Designing a minibinder for an AAA+ ATPase domain-containing protein

The starting design is a 66-residue minibinder that sets its strands and a loop against an AAA+ ATPase domain-containing protein from Pipidae. Every structure and binding outcome here is computed, with nothing measured in the laboratory.

Target sequence: MADLLVRAVRIMVGSEDLEPSDPPDNPVLLLGPHGSGKSSLLFRAALMAAEEGTGPVVFLSREPLQRLPGGGEKTRDPQLLKRIRFLYPSSLKELLRLISSIHLSSPSPSLIVLDGLERYLIHTCDAADGALVSGLLLDSAAQLHCSLIVSAVLPSEGADGAFLAVERYFPTQCQLFSEGTTEQEKGTYTIHFPPYLTLSVSLNNKPGV

Starting design: MLEVEFRGKTYYLDPDDEDEVEVYEDDDGGYIYVFEVDDDDDPDKEIAFMFRKDDNGFELLNQFVV

Predicted structure:
Amino acid sequence: MADLLVRAVRIMVGSEDLEPSDPPDNPVLLLGPHGSGKSSLLFRAALMAAEEGTGPVVFLSREPLQRLPGGGEKTRDPQLLKRIRFLYPSSLKELLRLISSIHLSSPSPSLIVLDGLERYLIHTCDAADGALVSGLLLDSAAQLHCSLIVSAVLPSEGADGAFLAVERYFPTQCQLFSEGTTEQEKGTYTIHFPPYLTLSVSLNNKPGV
Amino acid sequence: MLEVEFRGKTYYLDPDDEDEVEVYEDDDGGYIYVFEVDDDDDPDKEIAFMFRKDDNGFELLNQFVV
Repeated sequence: MADLLVRAVRIMVGSEDLEPSDPPDNPVLLLGPHGSGKSSLLFRAALMAAEEGTGPVVFLSREPLQRLPGGGEKTRDPQLLKRIRFLYPSSLKELLRLISSIHLSSPSPSLIVLDGLERYLIHTCDAADGALVSGLLLDSAAQLHCSLIVSAVLPSEGADGAFLAVERYFPTQCQLFSEGTTEQEKGTYTIHFPPYLTLSVSLNNKPGV
Repeated sequence: MLEVEFRGKTYYLDPDDEDEVEVYEDDDGGYIYVFEVDDDDDPDKEIAFMFRKDDNGFELLNQFVV
């Protein structure tokens, strides 16, 4: 699970020199601001899991994925895409219902991805809501013996109770930092996933990928 | 003609229309039929419908927005 995310990072930065240090099989919370590449990283991890895993990937998001920059033939490979179940729950209630029913799927998934948990934890949600969705995700992944990666946008000011509850449920966290640009080709960003990896990505690190 | 629902809308797909479908051999046997159609609710987006075809007919494998 952490290994999938580390390997996806290596592909995106074009480096094979990054060695994970004993990656755990723990669920991962991927954090970063809007436009930091979270969805692209999650989709690449899903493609890798679809190619390597023994079951399908369940990919949950409120909005459809944008087309990946430089997405080549592999991002459109029907042999891989047939193994990724894209689901678009429009509310926290629908999300919880879908998570509760994943165990009824056949075959059982090898990876569950939730992209953009903050889209479901709206201003009326509290710490109990954050704990419920986090707990249900963790329990479902544990019951199914499958990997789990959840992404979220960090609040810019004052963490709310729901998001603080989510953070407590995910001790293994990967952080993406944007260094003040709207496009990756114009700026630098940092990927911080201790103890597995920490690196900075310089300007124009993604030419033509 | 295949009939599918996505987000409360019904789509009709013609697997015999060679201009509207891409067909691939499925590594797991049979064929994969991929349809990309305009999203009725968002003209800037398309919806992909993926089916497996074998001796038993068509089975929907996946549907997603592209």

The binder's sixth strand hydrogen-bonds to the target's backbone at L81, I84 and Y88, while binder F64 lies against target L81 and F86. Nearby, binder Y24, I32 and M50 surround target P78, and binder D26 and D28 form salt bridges with target K82. Substitutions are always in the binder, and each variant is compared with the template, the best design so far.

What does E25→D/I32→L/A48→F do to the starting design?

Result: Predicted binding is essentially unchanged. Binder D25 keeps the backbone hydrogen bond to target Q79. L32 reaches target K82 as well as P78, and F48 only grazes target R76. The starting design remains the template.

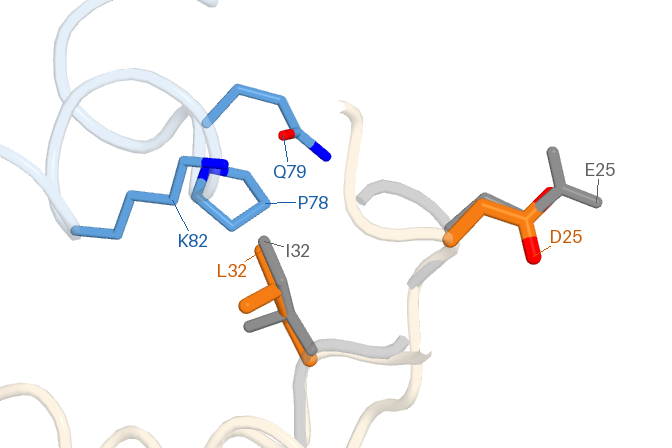
I32→L and E25→D near target P78, Q79 and K82, with old side chains gray, new ones orange and target residues blue. These views use one predicted model apiece and draw its polar contacts as dashes; the text follows the consensus of the predictions, so the two can differ.

How does the sixth strand respond to Q63→E/F64→L/V66→Q?

Result: These substitutions are predicted to strengthen binding greatly. Binder E63 gains a backbone hydrogen bond to target Y88, and L64 still contacts target F86. Where valine had no steady partner, binder Q66 rests against target L65 and R67 and hydrogen-bonds to the latter. Binder E46 also gains a salt bridge to that arginine. The strand seems better anchored, though no single substitution can be credited. This becomes the template.

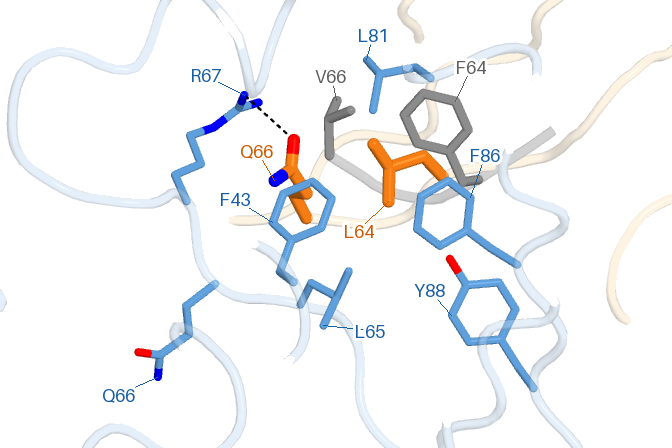
F64→L and V66→Q among target L65, R67, L81 and F86.

What follows from N62→H/L64→I/Q66→V in the same strand?

Result: The predicted effect is strongly negative, and the binder has no reliable placement. In the template, binder N62 hydrogen-bonds to the backbone of target L81 and I84, a geometry histidine may not reproduce. Isoleucine also changes the shape facing target F86, and valine lacks glutamine's hydrogen-bonding amide. Any of these could matter.

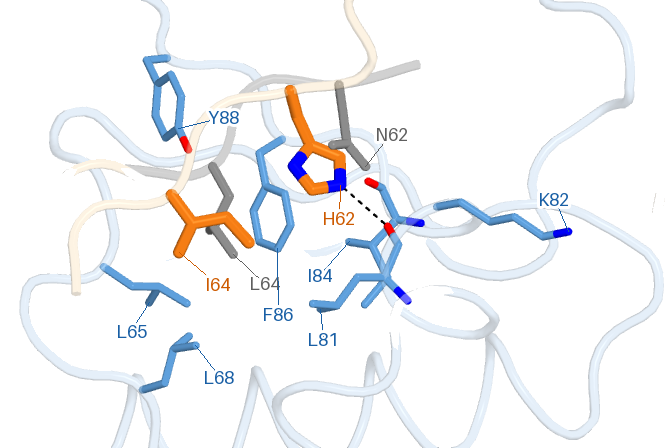
N62→H and L64→I near target L81, I84 and F86.

How does D28→T/L61→Y/N62→A fare?

Result: This variant is a far poorer predicted binder, with an uncertain position on the target. Threonine cannot make binder D28's salt bridge to target K82, tyrosine adds bulk beside that lysine, and alanine has no side-chain group to hydrogen-bond with the target's backbone. Their separate costs are unknown.

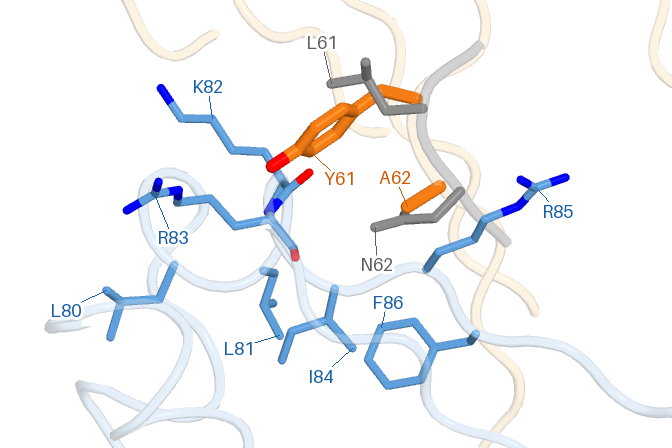
L61→Y and N62→A near target L81, K82 and I84, overlaid on the template's pose.

What happens around target R67 with E46→R/Q66→V?

Result: The pair is expected to reduce affinity sharply. Binder R46 loses the salt bridge to target R67, and V66 gives up the hydrogen bond, merely brushing target L65. Binder V65 also loses its backbone pairing with that leucine, suggesting that the strand's end loosens.

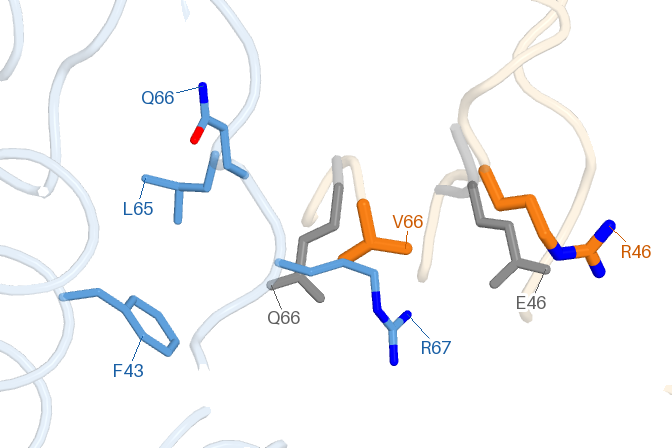
Q66→V and E46→R near target L65 and R67.

What is the effect of I32→L/D42→R/E46→K?

Result: It is predicted to stabilize the complex. Binder D42 had no steady partner, but R42 forms a salt bridge with target E63 and leans on P64. Binder L32 again adds contact with target K82. Binder K46 loses the salt bridge to target R67, which binder E36 takes up, and binder Q66 loses its hydrogen bond there.

I32→L was already in a neutral variant, so R42 is a plausible, unproven source of the gain. A positive charge at binder position 46 is evidently tolerable here, casting suspicion on Q66→V in the preceding variant. These substitutions enter the template.

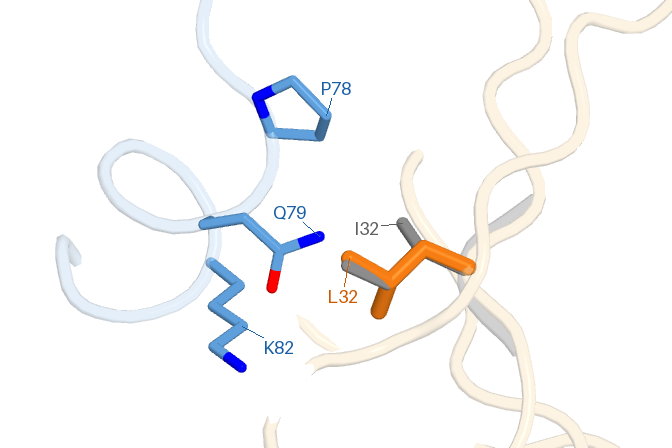
I32→L beside target P78, Q79 and K82.

What do the aspartates of E25→D/V34→D bring?

Result: They are predicted to weaken binding considerably, and the contacts do not explain why. Binder D25 keeps its backbone bond to target Q79, and position 34 has no steady target contact either way. Since E25→D appeared in a neutral variant, V34→D is the likelier cause, perhaps because aspartate suits a strand much less than valine does.

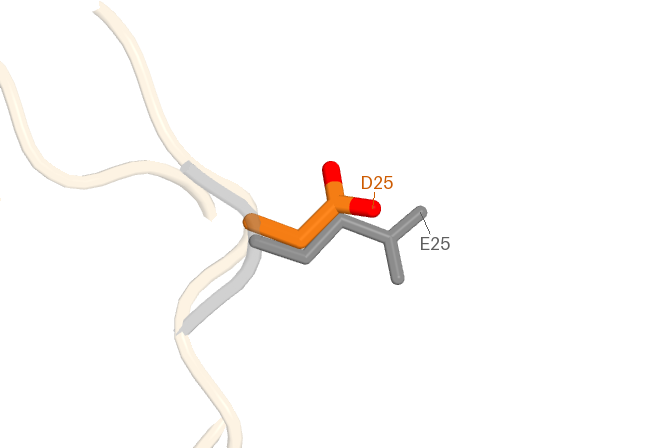
E25→D, with no target residue near enough to draw.

How does the interface take L32→R/L64→G/V65→T?

Result: Predicted binding is much weaker, and no dependable pose emerges. Arginine brings positive charge to a position beside target K82, and glycine removes the side chain covering target F86. Threonine adds polarity where binder V65 contacts target P64 and Y88. Each could disturb nonpolar packing.

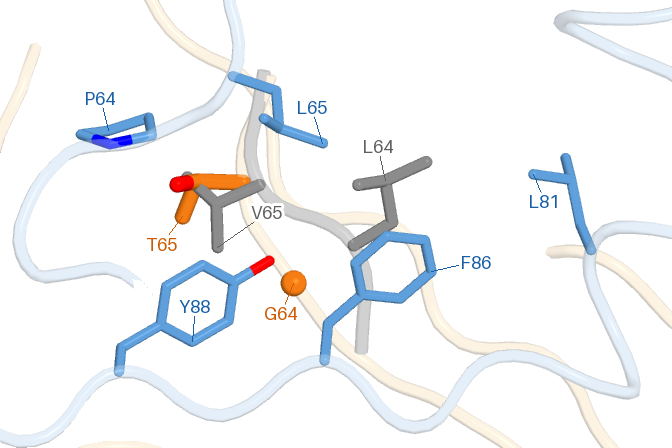
V65→T and L64→G near target P64, F86 and Y88, overlaid on the template's pose.

Where does F6→Y/E36→W/Q66→T lead?

Result: A large drop in affinity is expected. Binder Y6 has only glancing contact with target Y88, and W36 loses the salt bridge to target R67. The shorter T66 skims the target loop that glutamine rested against. Binder R42 also loses its salt bridge to target E63, so the loosening appears widespread.

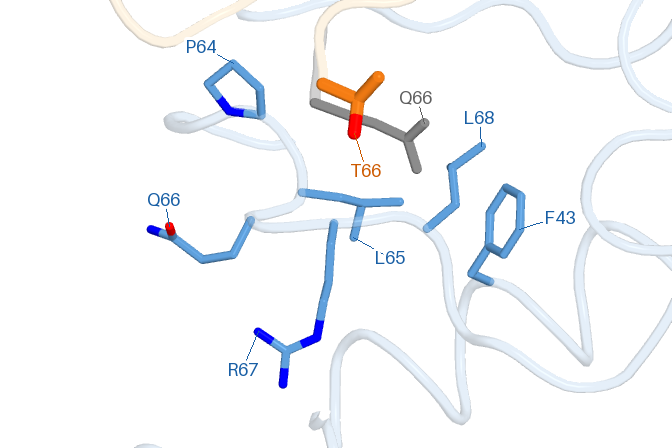
Q66→T beside target L65, Q66, R67 and L68.

What comes of K45→S/A48→N?

Result: The variant is a better predicted binder, although the contacts offer no clear reason. Binder S45 touches target P64 less than lysine did, and position 48 has no steady target contact before or after. Binder E36 even loses its salt bridge to target R67. This variant is the new template.

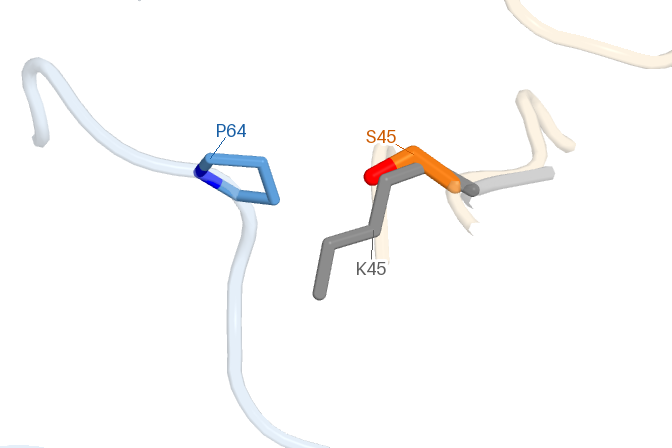
K45→S next to target P64.

What changes with R42→K/N62→S?

Result: The pair is predicted to destabilize the complex markedly. Binder K42 preserves arginine's contacts with target E63 and P64. Binder S62, however, loses the hydrogen bonds to the backbone of target L81 and I84 and scarcely reaches F86. Serine is probably too short, which fits the predicted losses in the histidine and alanine variants, though none changes this position alone.

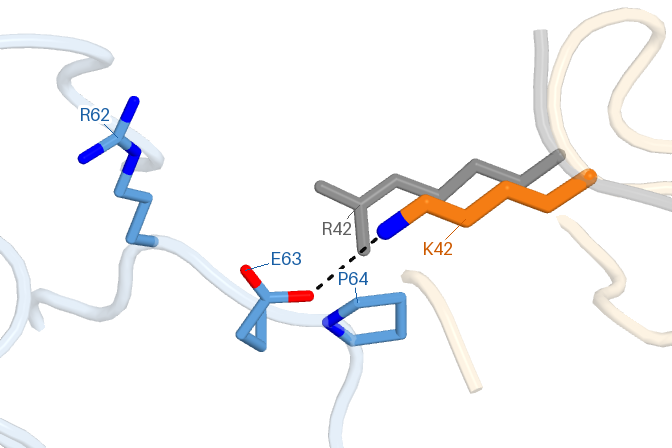
R42→K beside target R62, E63 and P64.

How does K46→A/M50→Q/E63→A compare?

Result: Its predicted effect is heavily negative, leaving the binding pose unresolved. Binder K46 had only marginal contact with target R67. Glutamine puts a polar group where binder M50 meets target P78 and K82. Alanine could still make binder E63's backbone bond to target Y88, but may favor the strand less. The cause remains open.

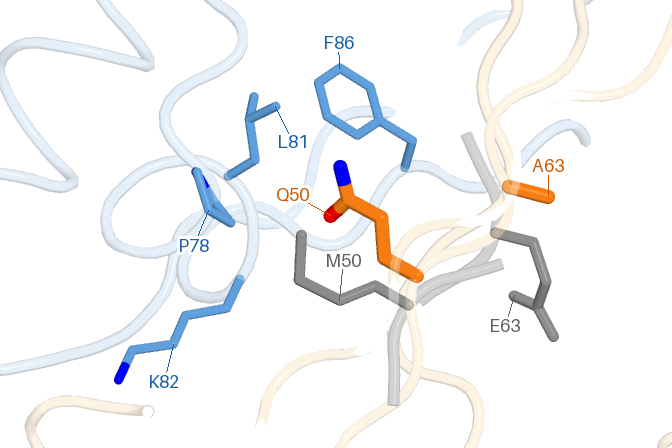
M50→Q and E63→A near target P78, K82 and F86.

What does L32→V/Q66→L do?

Result: Affinity is expected to fall substantially. The shorter binder V32 hardly reaches target P78 and K82. Binder L66 contacts target L68 instead of L65 and R67, and loses the template's hydrogen bond to the backbone of target Q66. Binder R52 also comes near the like-charged target K82. Both reach and polarity may matter.

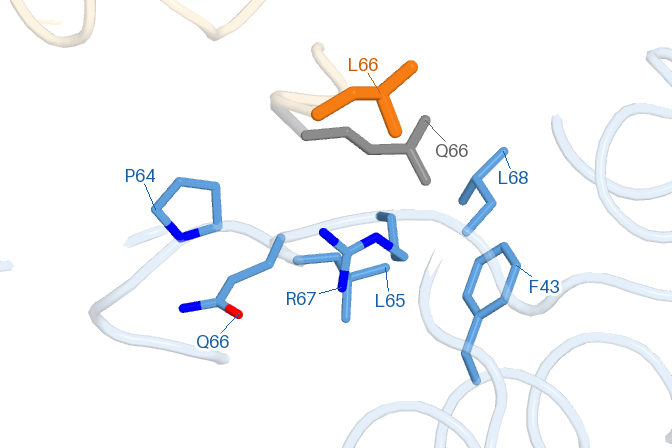
Q66→L beside target L65, Q66, R67 and L68.

What is the outcome of R7→Q/E25→P/E63→D?

Result: This is a much poorer predicted binder. Binder Q7 contacts target P64, whereas arginine lay against Y88. Binder P25 and D63 keep their backbone bonds to target Q79 and Y88, but binder V65 loses its own to target L65 and Y88. Proline and aspartate both tend to disfavor strands and may shift the binder's edge.

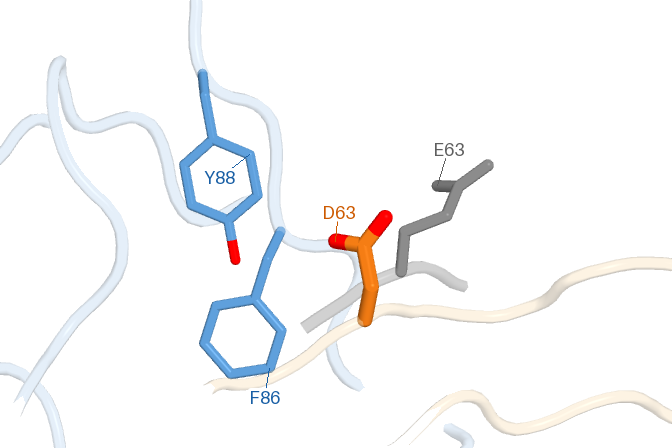
E63→D near target F86 and Y88.

How does L32→Y/M50→F/L64→I fit?

Result: It is predicted to weaken binding severely, with no trustworthy arrangement of the complex. Aromatic rings at binder positions 32 and 50 may crowd target P78 and K82. Isoleucine, branched nearer the backbone, may fit target L65, L81 and F86 less well than leucine. These effects cannot be separated.

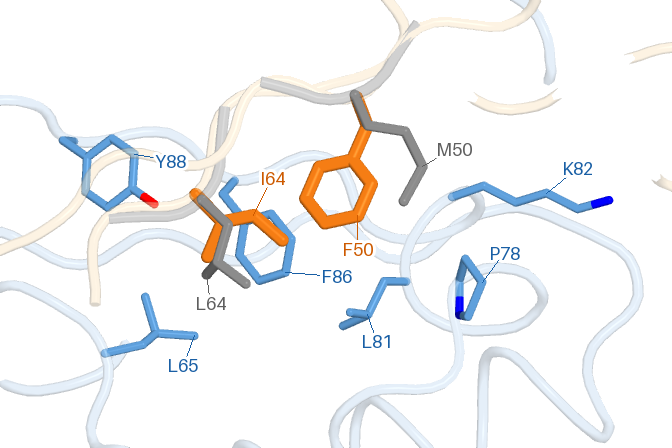
L64→I and M50→F near target P78, K82 and F86, overlaid on the template's pose.

The best design overall carries I32→L/D42→R/K45→S/E46→K/A48→N/Q63→E/F64→L/V66→Q. It is a far better predicted binder than the start, with a confidently modelled interface.

Final design: MLEVEFRGKTYYLDPDDEDEVEVYEDDDGGYLYVFEVDDDDRPDSKINFMFRKDDNGFELLNELVQ

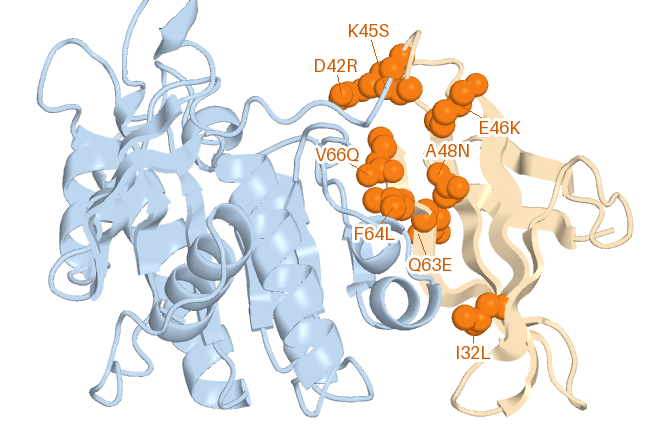
The final complex, target pale blue and binder pale orange, with side chains that differ from the start as orange spheres.

For this target, the predictions favor a well-anchored sixth strand in the binder. They favor asparagine at 62 to hydrogen-bond with the backbone of target L81 and I84, and backbone bonds from E63 and V65 to target Y88. Leucine at binder position 64 covers target L65, L81 and F86, while a long, polar glutamine at 66 meets the loop around target R67.

Elsewhere, they favor medium-sized nonpolar side chains, binder L32 and M50, against target P78 and K82, with binder F6 and R7 against target Y88. The preferred charges are acidic binder residues 26 and 28 near target K82, and arginine at 42 near target E63. They disfavor variants that replace binder N62 or Q66, put bulky or polar groups at 32 and 50, or bring glycine, proline or extra aspartates into the strands. Because substitutions always come in groups, each single-position preference remains an inference.